Mutating a minibinder against Comamonas thioredoxin

The target is a thioredoxin from Comamonas, possibly one domain of the full protein: MPFATAFTDPAPSPEDLADLPGTVAVEFGVDWCPHCQGAQPLLREALQDRRDITHIKIEDGPGRKLGRHFKVKLWPTLVVLRNGEEIGRVTRPQSAQEVEEQLPVGI

Its binding site consists mostly of loops and is met by a helical, 91-residue minibinder, which starts as: DLELTPRNEKLVDEMVKFFEEQGASGDIKKLFERYSKYGKKMEKLFKEFMYRAGMSPKEFDKLFKSMSKKQRREFVSKMLKHIIKGIIADQ

Here is the predicted structure of the unmutated complex.
């Protein structure tokens, strides 16, 4: 799947995410956050060639249910799921390696 | 999409001036309280934004100073909309 550059709106439910096949990487943040902007090259490096991974960007903030469901506290946070189960997460990655460590081994 | 009232558009302008003159470490609660009975909660949500975005007041001020006049207003407008959405969600 291609690297996501736009927020998915409306946000999927946790059930919607669990119905997706394979590995899902859910990125939480806002587009006007400097840490979110700075992480984009790192996330792209880690994710752009992982066609086995579905990447979804979700806007977070007050009243946003999906971020609350996953207890997201800081932006950006990438939550890695398989069959709806969290298998990893990274907050404010400083390198592509930190992101890659949370992804399953590539095929 | 949230549309700001004329009163909240004035607040955007005052917030830009506030950040230019006093910075993010200034006491913004008094400004919010002048424009809304929710001023204390608005300050809480502003601080929560700073926390979640990972910006110290000094980092905010550096970023803000690097912006054009138009960019500052757009940034503050988005920030105020974020805060107001938080007020509405608590209703």
């Amino acid at each position: 799947m291609p690297f996501a550059t736009a927020f998915t709106d409306p946000a999927p439910s946790p059930e919607d995410l669990a119905d997706l096949p394979g590995t899902v990487a859910v990125e939480f943040g806002v587009d006007w956050c400097p840490h979110c902007q700075g992480a984009q090259p790192l996330l792209r490096e880690a994710l752009q060639d992982r066609r086995d991974i579905t990447h979804i960007k979700i806007e977070d903030g007050p009243g946003r249910k999906l971020g609350r469901h996953f207890k997201v506290k800081l932006w950006p946070t990438l939550v890695v799921l398989r069959n709806g189960e969290e298998i990893g997460r990274v907050t404010r990655p400083q390198s592509a390696q930190e992101v890659e460590e949370q992804l399953p081994v590539g095929i | 999409d949230l549309e700001l009232t004329p009163r909240n558009e004035k607040l955007v302008d005052e917030m830009v001036k506030f950040f230019e003159e006093q910075g993010a470490s200034g006491d913004i609660k008094k400004l919010f309280e002048r424009y809304s009975k929710y001023g204390k909660k608005m300050e809480k949500l502003f601080k929560e934004f700073m926390y979640r975005a990972g910006m110290s007041p000094k980092e905010f001020d550096k970023l803000f100073k690097s912006m054009s006049k138009k960019q500052r207003r757009e940034f503050v407008s988005k920030m105020l909309k974020h805060i107001i959405k938080g007020i509405i969600a608590d209703q």

The target offers nonpolar surfaces at Trp32, Pro34, Pro62 and Trp75, alongside charged residues such as Glu59, Arg64 and Arg68. All structures, and all verdicts on binding, are computed rather than measured. Each trial mutates the template, meaning the best design so far, and is compared with it.

Trial 1. Is predicted binding enhanced by Leu2Phe with His82Asn? Result: No, it is essentially unaltered, and the template stays. Binder position 2 makes no lasting contact either way. Asn82 trades histidine's packing against target Trp32, Pro62 and Trp75 for hydrogen bonds to Trp32 and Glu59, perhaps an even exchange.

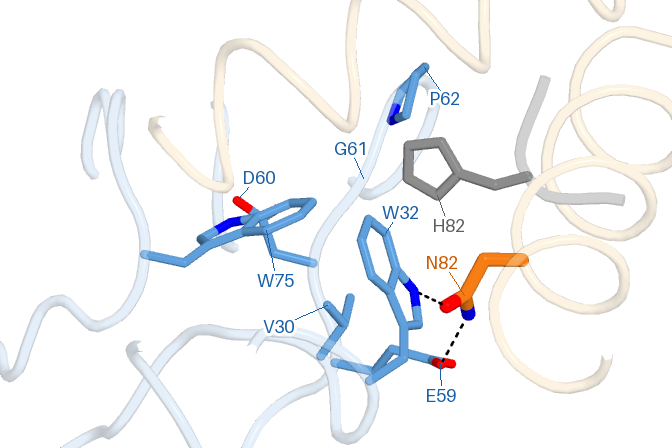
His82Asn, with the old side chain gray, the new one orange, and target residues including Trp32 and Glu59 blue. In every panel, a dashed line is a polar contact in that particular model; the text follows the consensus of the predictions, so the two can differ.

Trial 2. What do Arg52Trp and Ala53Glu do to binding? Result: They severely impair predicted binding and are dropped. The binder's Arg52 hydrogen-bonds to the target backbone at Val72, Lys73 and Trp75, while Ala53 only grazes the site. The variant cannot be placed reliably on the target, so neither mutation can be singled out.

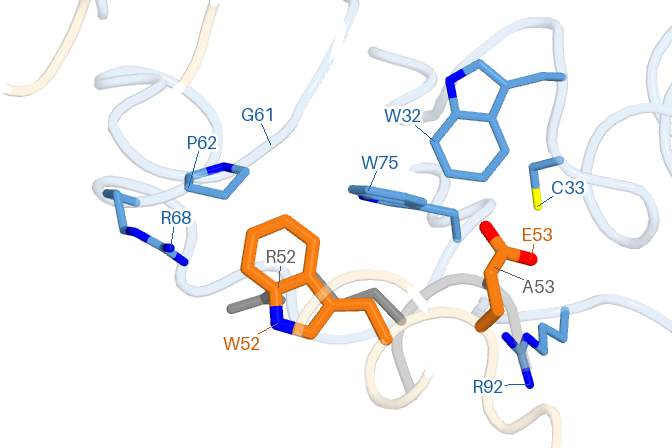
Arg52Trp and Ala53Glu, with target Cys33, Trp75 and Arg92.

Trial 3. Leu45Tyr: keep or toss? Result: Keep; predicted binding improves greatly, and Tyr45 enters the template. Both side chains rest against target Pro62, so the contacts do not explain the gain. Tyrosine's longer reach may cover the proline better.

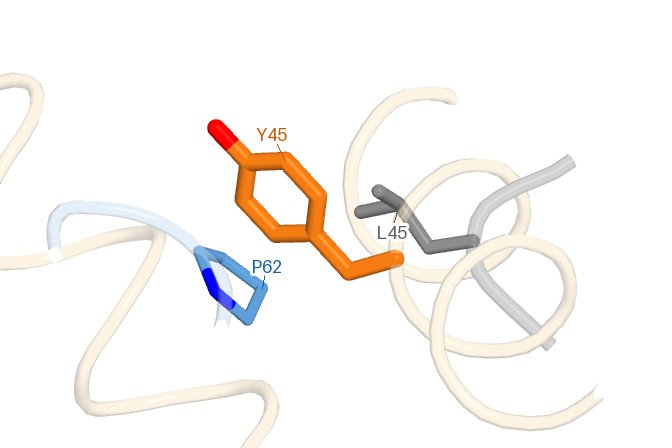
Leu45Tyr, with target Pro62.

Trial 4. Does Phe49Ile with Leu63Tyr tend to improve or spoil binding? Result: It greatly improves modelled binding, and both mutations join the template. Ile49 retains contact with target Trp32 and Trp75 and adds Pro62, while Tyr63, like leucine, lies against target Pro34. Elsewhere, binder Glu48 gains a salt bridge to target Arg68, and binder His82 leaves Pro62 and hydrogen-bonds to Glu59. This trial cannot divide the credit.

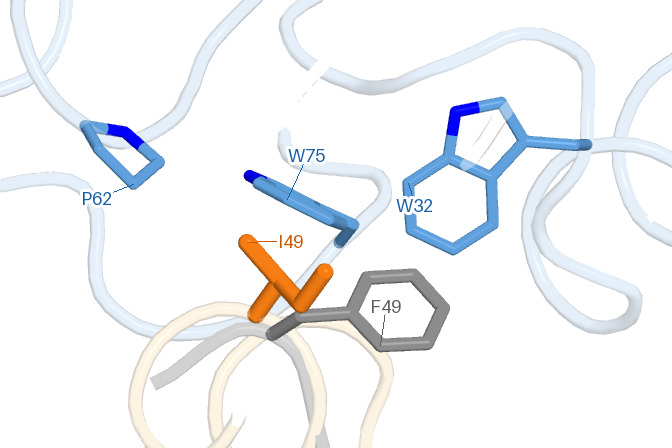
Phe49Ile, with target Trp32, Pro62 and Trp75.

Trial 5. Should I prioritize Ile49Tyr? Result: No; predicted binding falls sharply. Tyrosine keeps isoleucine's partners and adds target Gly61, but binder His82 loses hydrogen bonds to target Asp60 and Arg64. A large ring here may disturb the neighbouring fit.

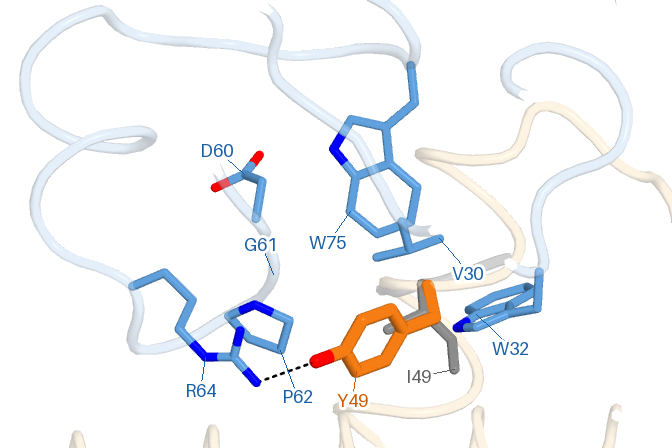
Ile49Tyr, with target Trp32, Gly61, Pro62 and Trp75.

Trial 6. Is Tyr63Val a gain or a loss for binding? Result: A predicted loss, so Tyr63 stays. Valine hardly reaches target Pro34, probably because it is too short, and the salt bridge from binder Glu48 to target Arg68 also disappears.

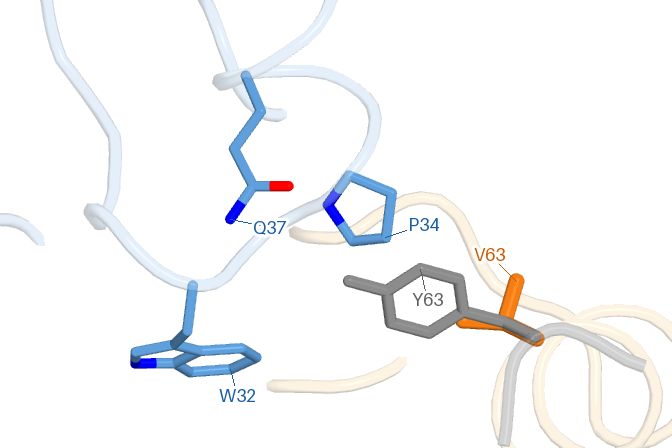
Tyr63Val, with target Trp32, Pro34 and Gln37.

Trial 7. Is binding enhanced by Glu48Asp with Gly86Tyr? Result: No, computed binding is diminished. The shorter Asp48 loses the salt bridge to target Arg68. Tyr86 hydrogen-bonds to target Glu59 and Arg64, but binder His82 loses its bonds to those same residues. Either mutation could be responsible, and neither is kept.

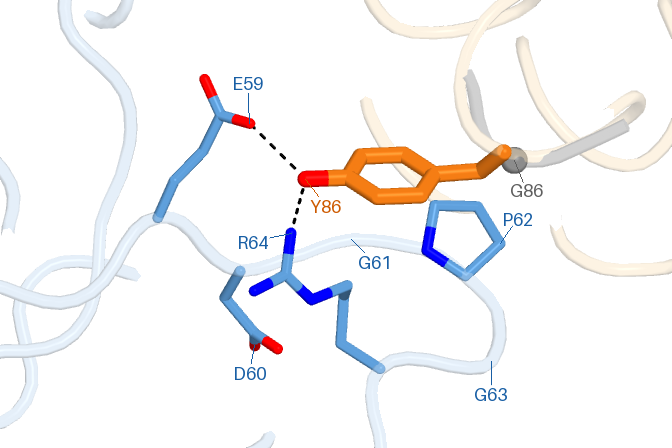
Gly86Tyr, with target Glu59, Pro62 and Arg64.

Trial 8. What do Lys78Arg and His82Tyr do to binding? Result: Together they impair predicted binding and are set aside. Arg78 stays against target Trp32 and adds a salt bridge to Asp31. Tyr82 settles against target Trp32, Gly61, Pro62 and Trp75 without histidine's hydrogen bonds, and binder Glu48 loses its contacts. The polar losses may outweigh the gains.

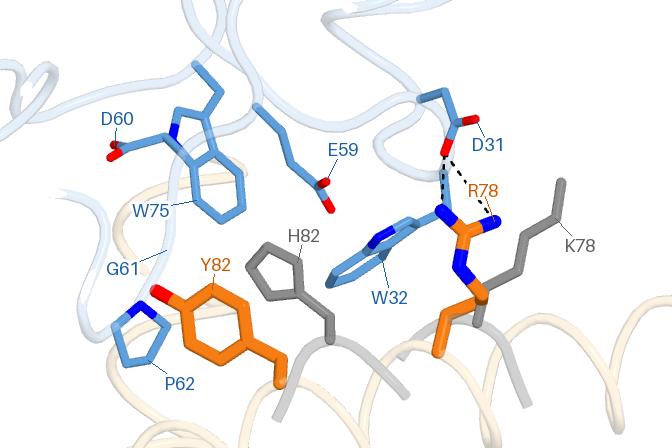
Lys78Arg and His82Tyr, with target Asp31, Trp32 and Pro62.

Trial 9. Phe75Ser: keep or toss? Result: Toss; modelled binding worsens. The binder's Phe75 leans on target Trp32, whereas serine makes no stable contact. A small polar side chain probably leaves part of that broad ring uncovered.

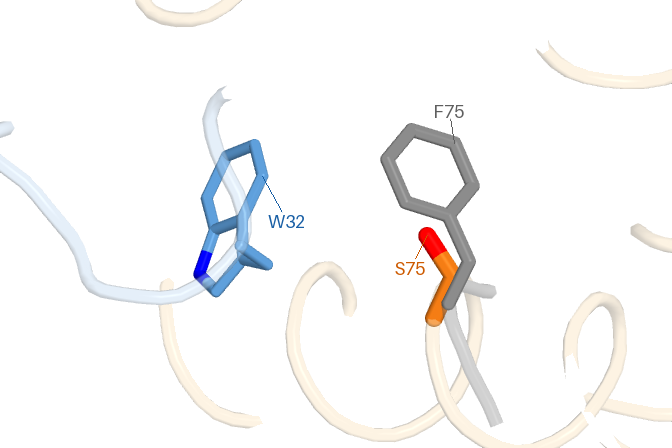
Phe75Ser, with target Trp32.

Trial 10. Does Met55Leu tend to improve or spoil binding? Result: It is predicted to do neither, so Met55 stays. Both nonpolar side chains contact target Pro34 from a binder loop, suggesting that either can fill this role.

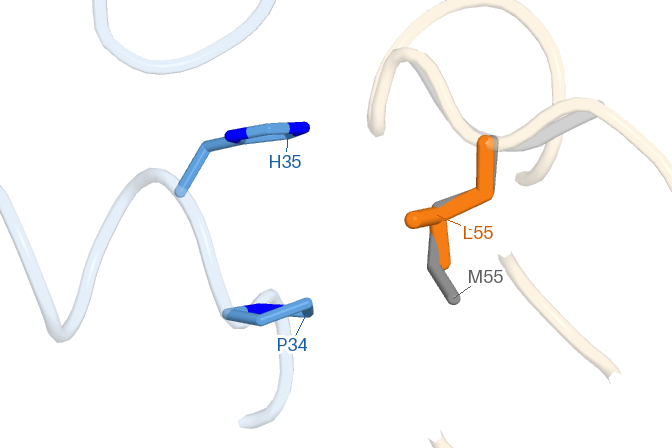
Met55Leu, with target Pro34 and His35.

Trial 11. Should I prioritize Gly54Tyr when choosing binders to make? Result: No; expected binding falls. Glycine only brushes target His35 and Arg92. Tyrosine reaches target Pro34, but binder Met55 loses its hold there. The ring may displace its neighbour, or the loop may need glycine's flexibility.

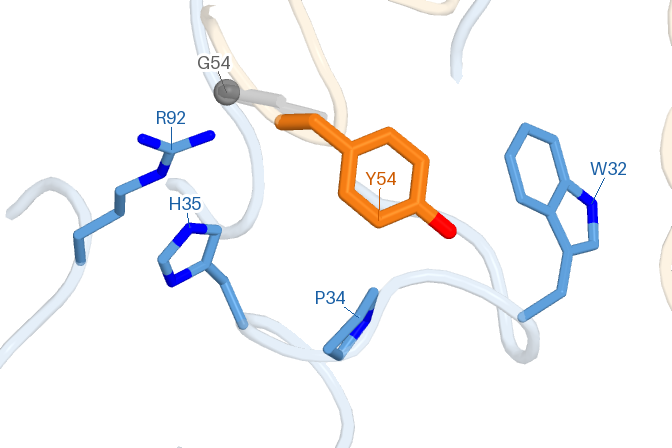
Gly54Tyr, with target Pro34, His35 and Arg92.

Trial 12. Is His82Glu a gain or a loss for binding? Result: A computed loss, so His82 stays. Histidine hydrogen-bonds to target Glu59, Arg64 and the Asp60 backbone. Glutamate forms a salt bridge with Arg64 but brings a negative charge close to Glu59. Repulsion and lost bonds plausibly cost more than the bridge returns.

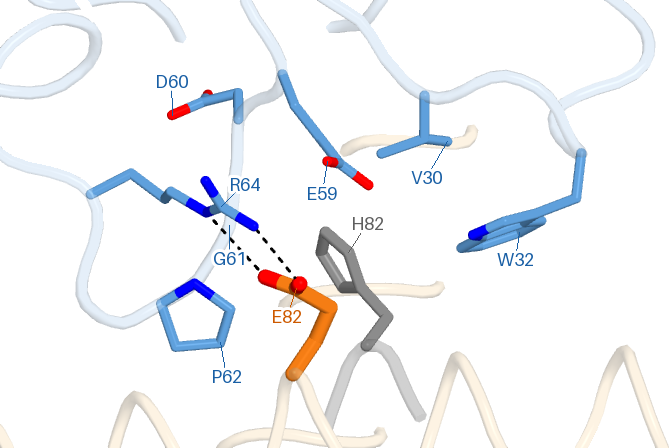
His82Glu, with target Glu59, Asp60 and Arg64.

Trial 13. Is binding enhanced by Ala53Tyr? Result: No, it is predicted to diminish. Tyrosine extends alanine's contact with target Trp75 to Trp32, Cys33 and Pro34 and adds hydrogen bonds, yet binder Tyr51 comes off target Leu74. The ring may be too bulky to fit without shifting the helix.

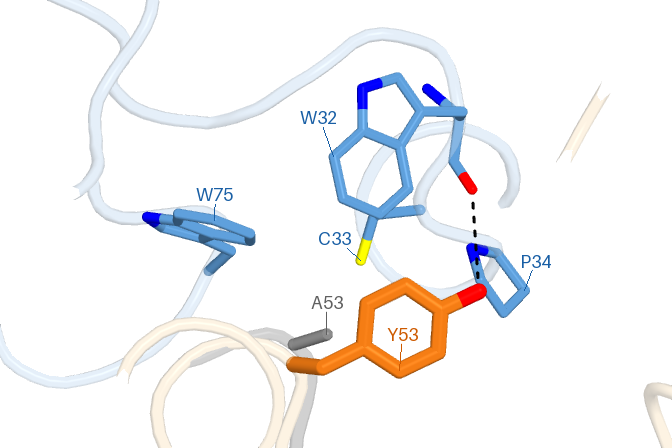
Ala53Tyr, with target Trp32, Cys33, Pro34 and Trp75.

Trial 14. What does Ala53Met do to binding? Result: It enhances predicted binding and joins the template. Methionine keeps the contact with target Trp75 and adds Cys33. Its flexible, nonpolar chain probably fills space that alanine leaves empty and rigid tyrosine fits poorly.

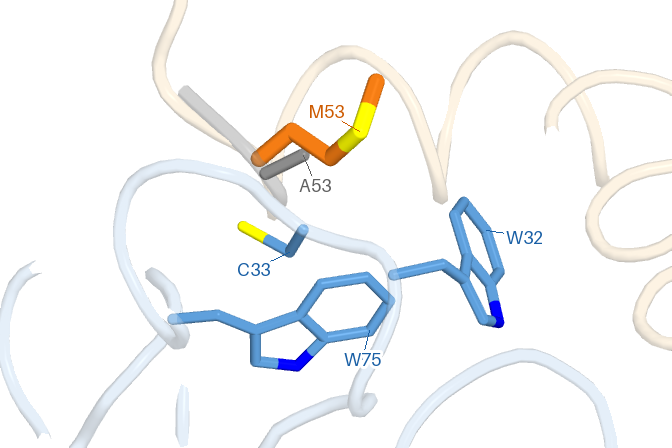
Ala53Met, with target Trp32, Cys33 and Trp75.

Trial 15. Tyr51Ile: keep or toss? Result: Either; modelled binding is about the same, and the template retains Tyr51. Tyrosine lies against target Lys73 and Leu74, which isoleucine merely skims, so that packing appears to contribute little.

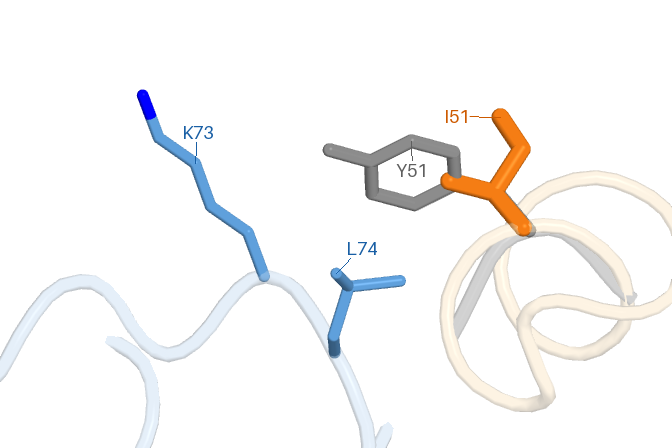
Tyr51Ile, with target Lys73 and Leu74.

Trial 16. Does Tyr63Ile tend to improve or spoil binding? Result: Neither, by prediction, and the template stands. Unlike valine, isoleucine preserves the packing against target Pro34. Reaching the proline seems to matter more than having an aromatic ring.

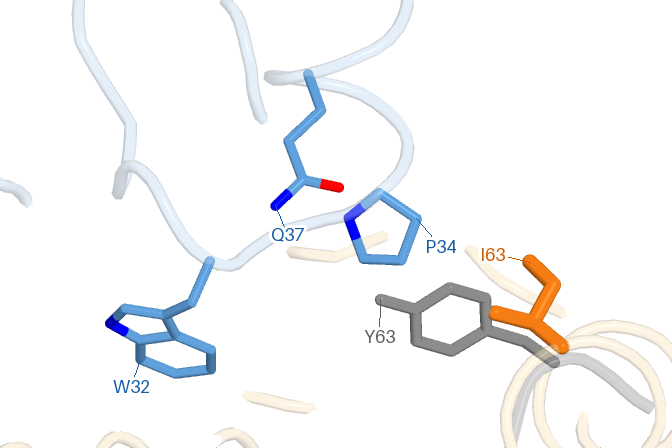
Tyr63Ile, with target Trp32, Pro34 and Gln37.

Trial 17. Should I prioritize Tyr45Met? Result: There is no particular reason to; expected binding is little changed, and Tyr45 stays. Methionine also sits against target Pro62. Both residues can extend farther than leucine, which may be what counts here.

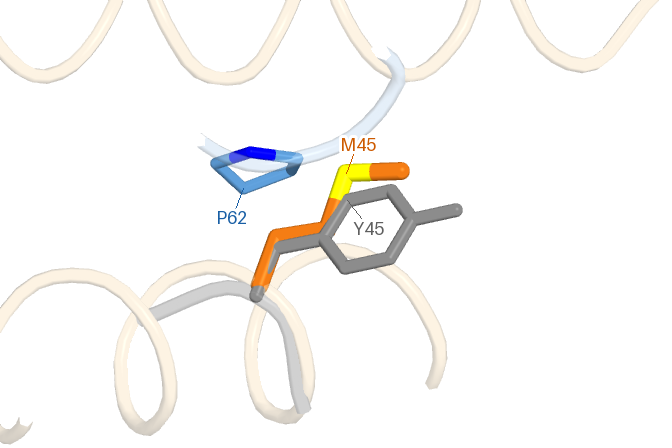
Tyr45Met, with target Pro62.

Trial 18. Is Ala89Asn a gain or a loss for binding? Result: A predicted wash, so Ala89 stays. Asparagine keeps the contact with target Gly63 and adds a hydrogen bond to its backbone, which may only repay the cost of shedding water.

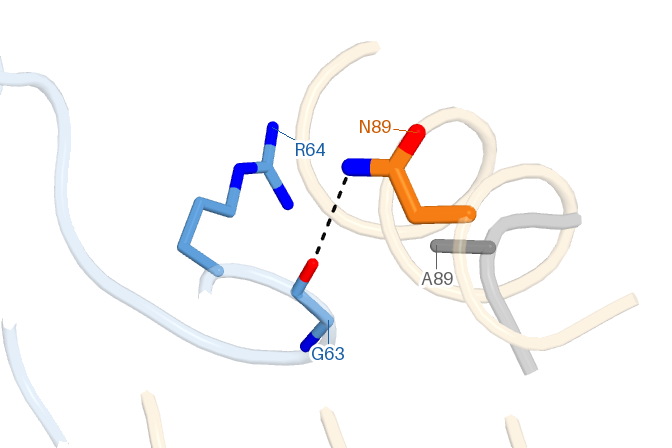
Ala89Asn, with target Gly63 and Arg64.

Trial 19. Is binding enhanced by Arg52Met with Tyr63Trp? Result: No, computed binding is essentially unaltered, and neither is adopted. Met52 gives up hydrogen bonds to the backbone of target Val72 and Lys73, but removes a positive charge near Arg68 and gains packing against Gly61 and Pro62. Its backbone bond to target Trp75 survives, and binder Trp63 still meets target Pro34. These effects may cancel.

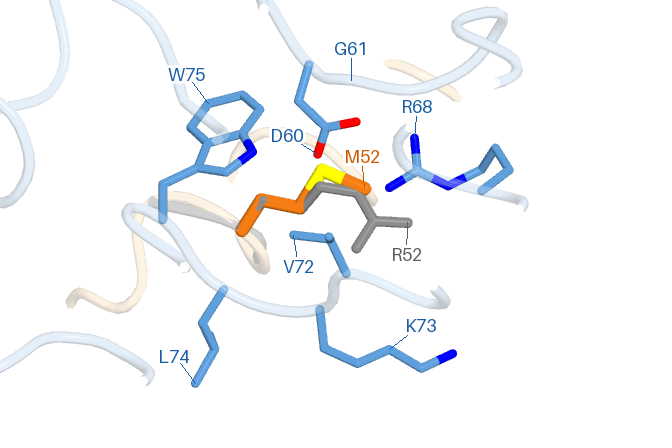
Arg52Met, with target Arg68, Val72, Lys73 and Trp75.

The best design overall carries Leu45Tyr, Phe49Ile, Ala53Met and Leu63Tyr, and is predicted to bind far better than the start: DLELTPRNEKLVDEMVKFFEEQGASGDIKKLFERYSKYGKKMEKYFKEIMYRMGMSPKEFDKYFKSMSKKQRREFVSKMLKHIIKGIIADQ

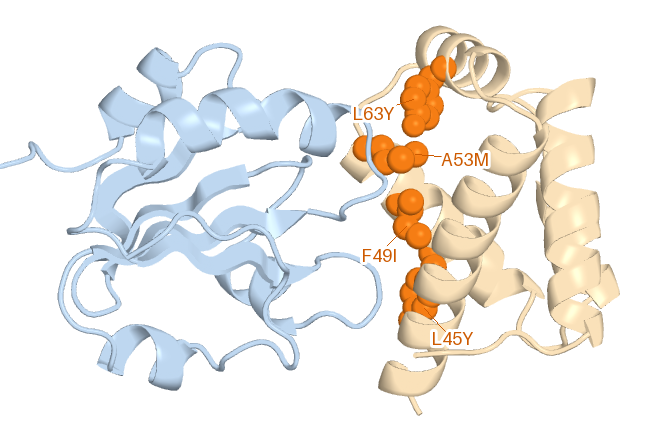
The whole final complex, with the target pale blue, the binder pale orange and side chains that differ from the start as orange spheres.

What does this target want from a binder? The predictions favor well-sized nonpolar side chains over its tryptophans and prolines. On the binder's third helix, that means tyrosine or methionine at 45 for target Pro62, isoleucine at 49 for Trp32, Pro62 and Trp75, and methionine at 53 for Cys33 and Trp75. Binder Phe75 helps cover target Trp32. Target Pro34 is served by methionine or leucine at binder position 55 and by a residue with enough reach, such as tyrosine or isoleucine, at 63.

Among polar contacts, the favored design keeps binder His82 beside target Asp60 and Arg64, and a backbone bond from binder position 52 to target Trp75. Binder Glu48 pairs with target Arg68, although some variants lose that bridge at no evident cost.

In the binder, the predictions disfavor tyrosine at 49, 53 or 54, valine at 63, serine at 75, glutamate at 82, and the pairing of Trp52 with Glu53. They reward side chains that fit alongside their neighbours more consistently than those that simply add contacts.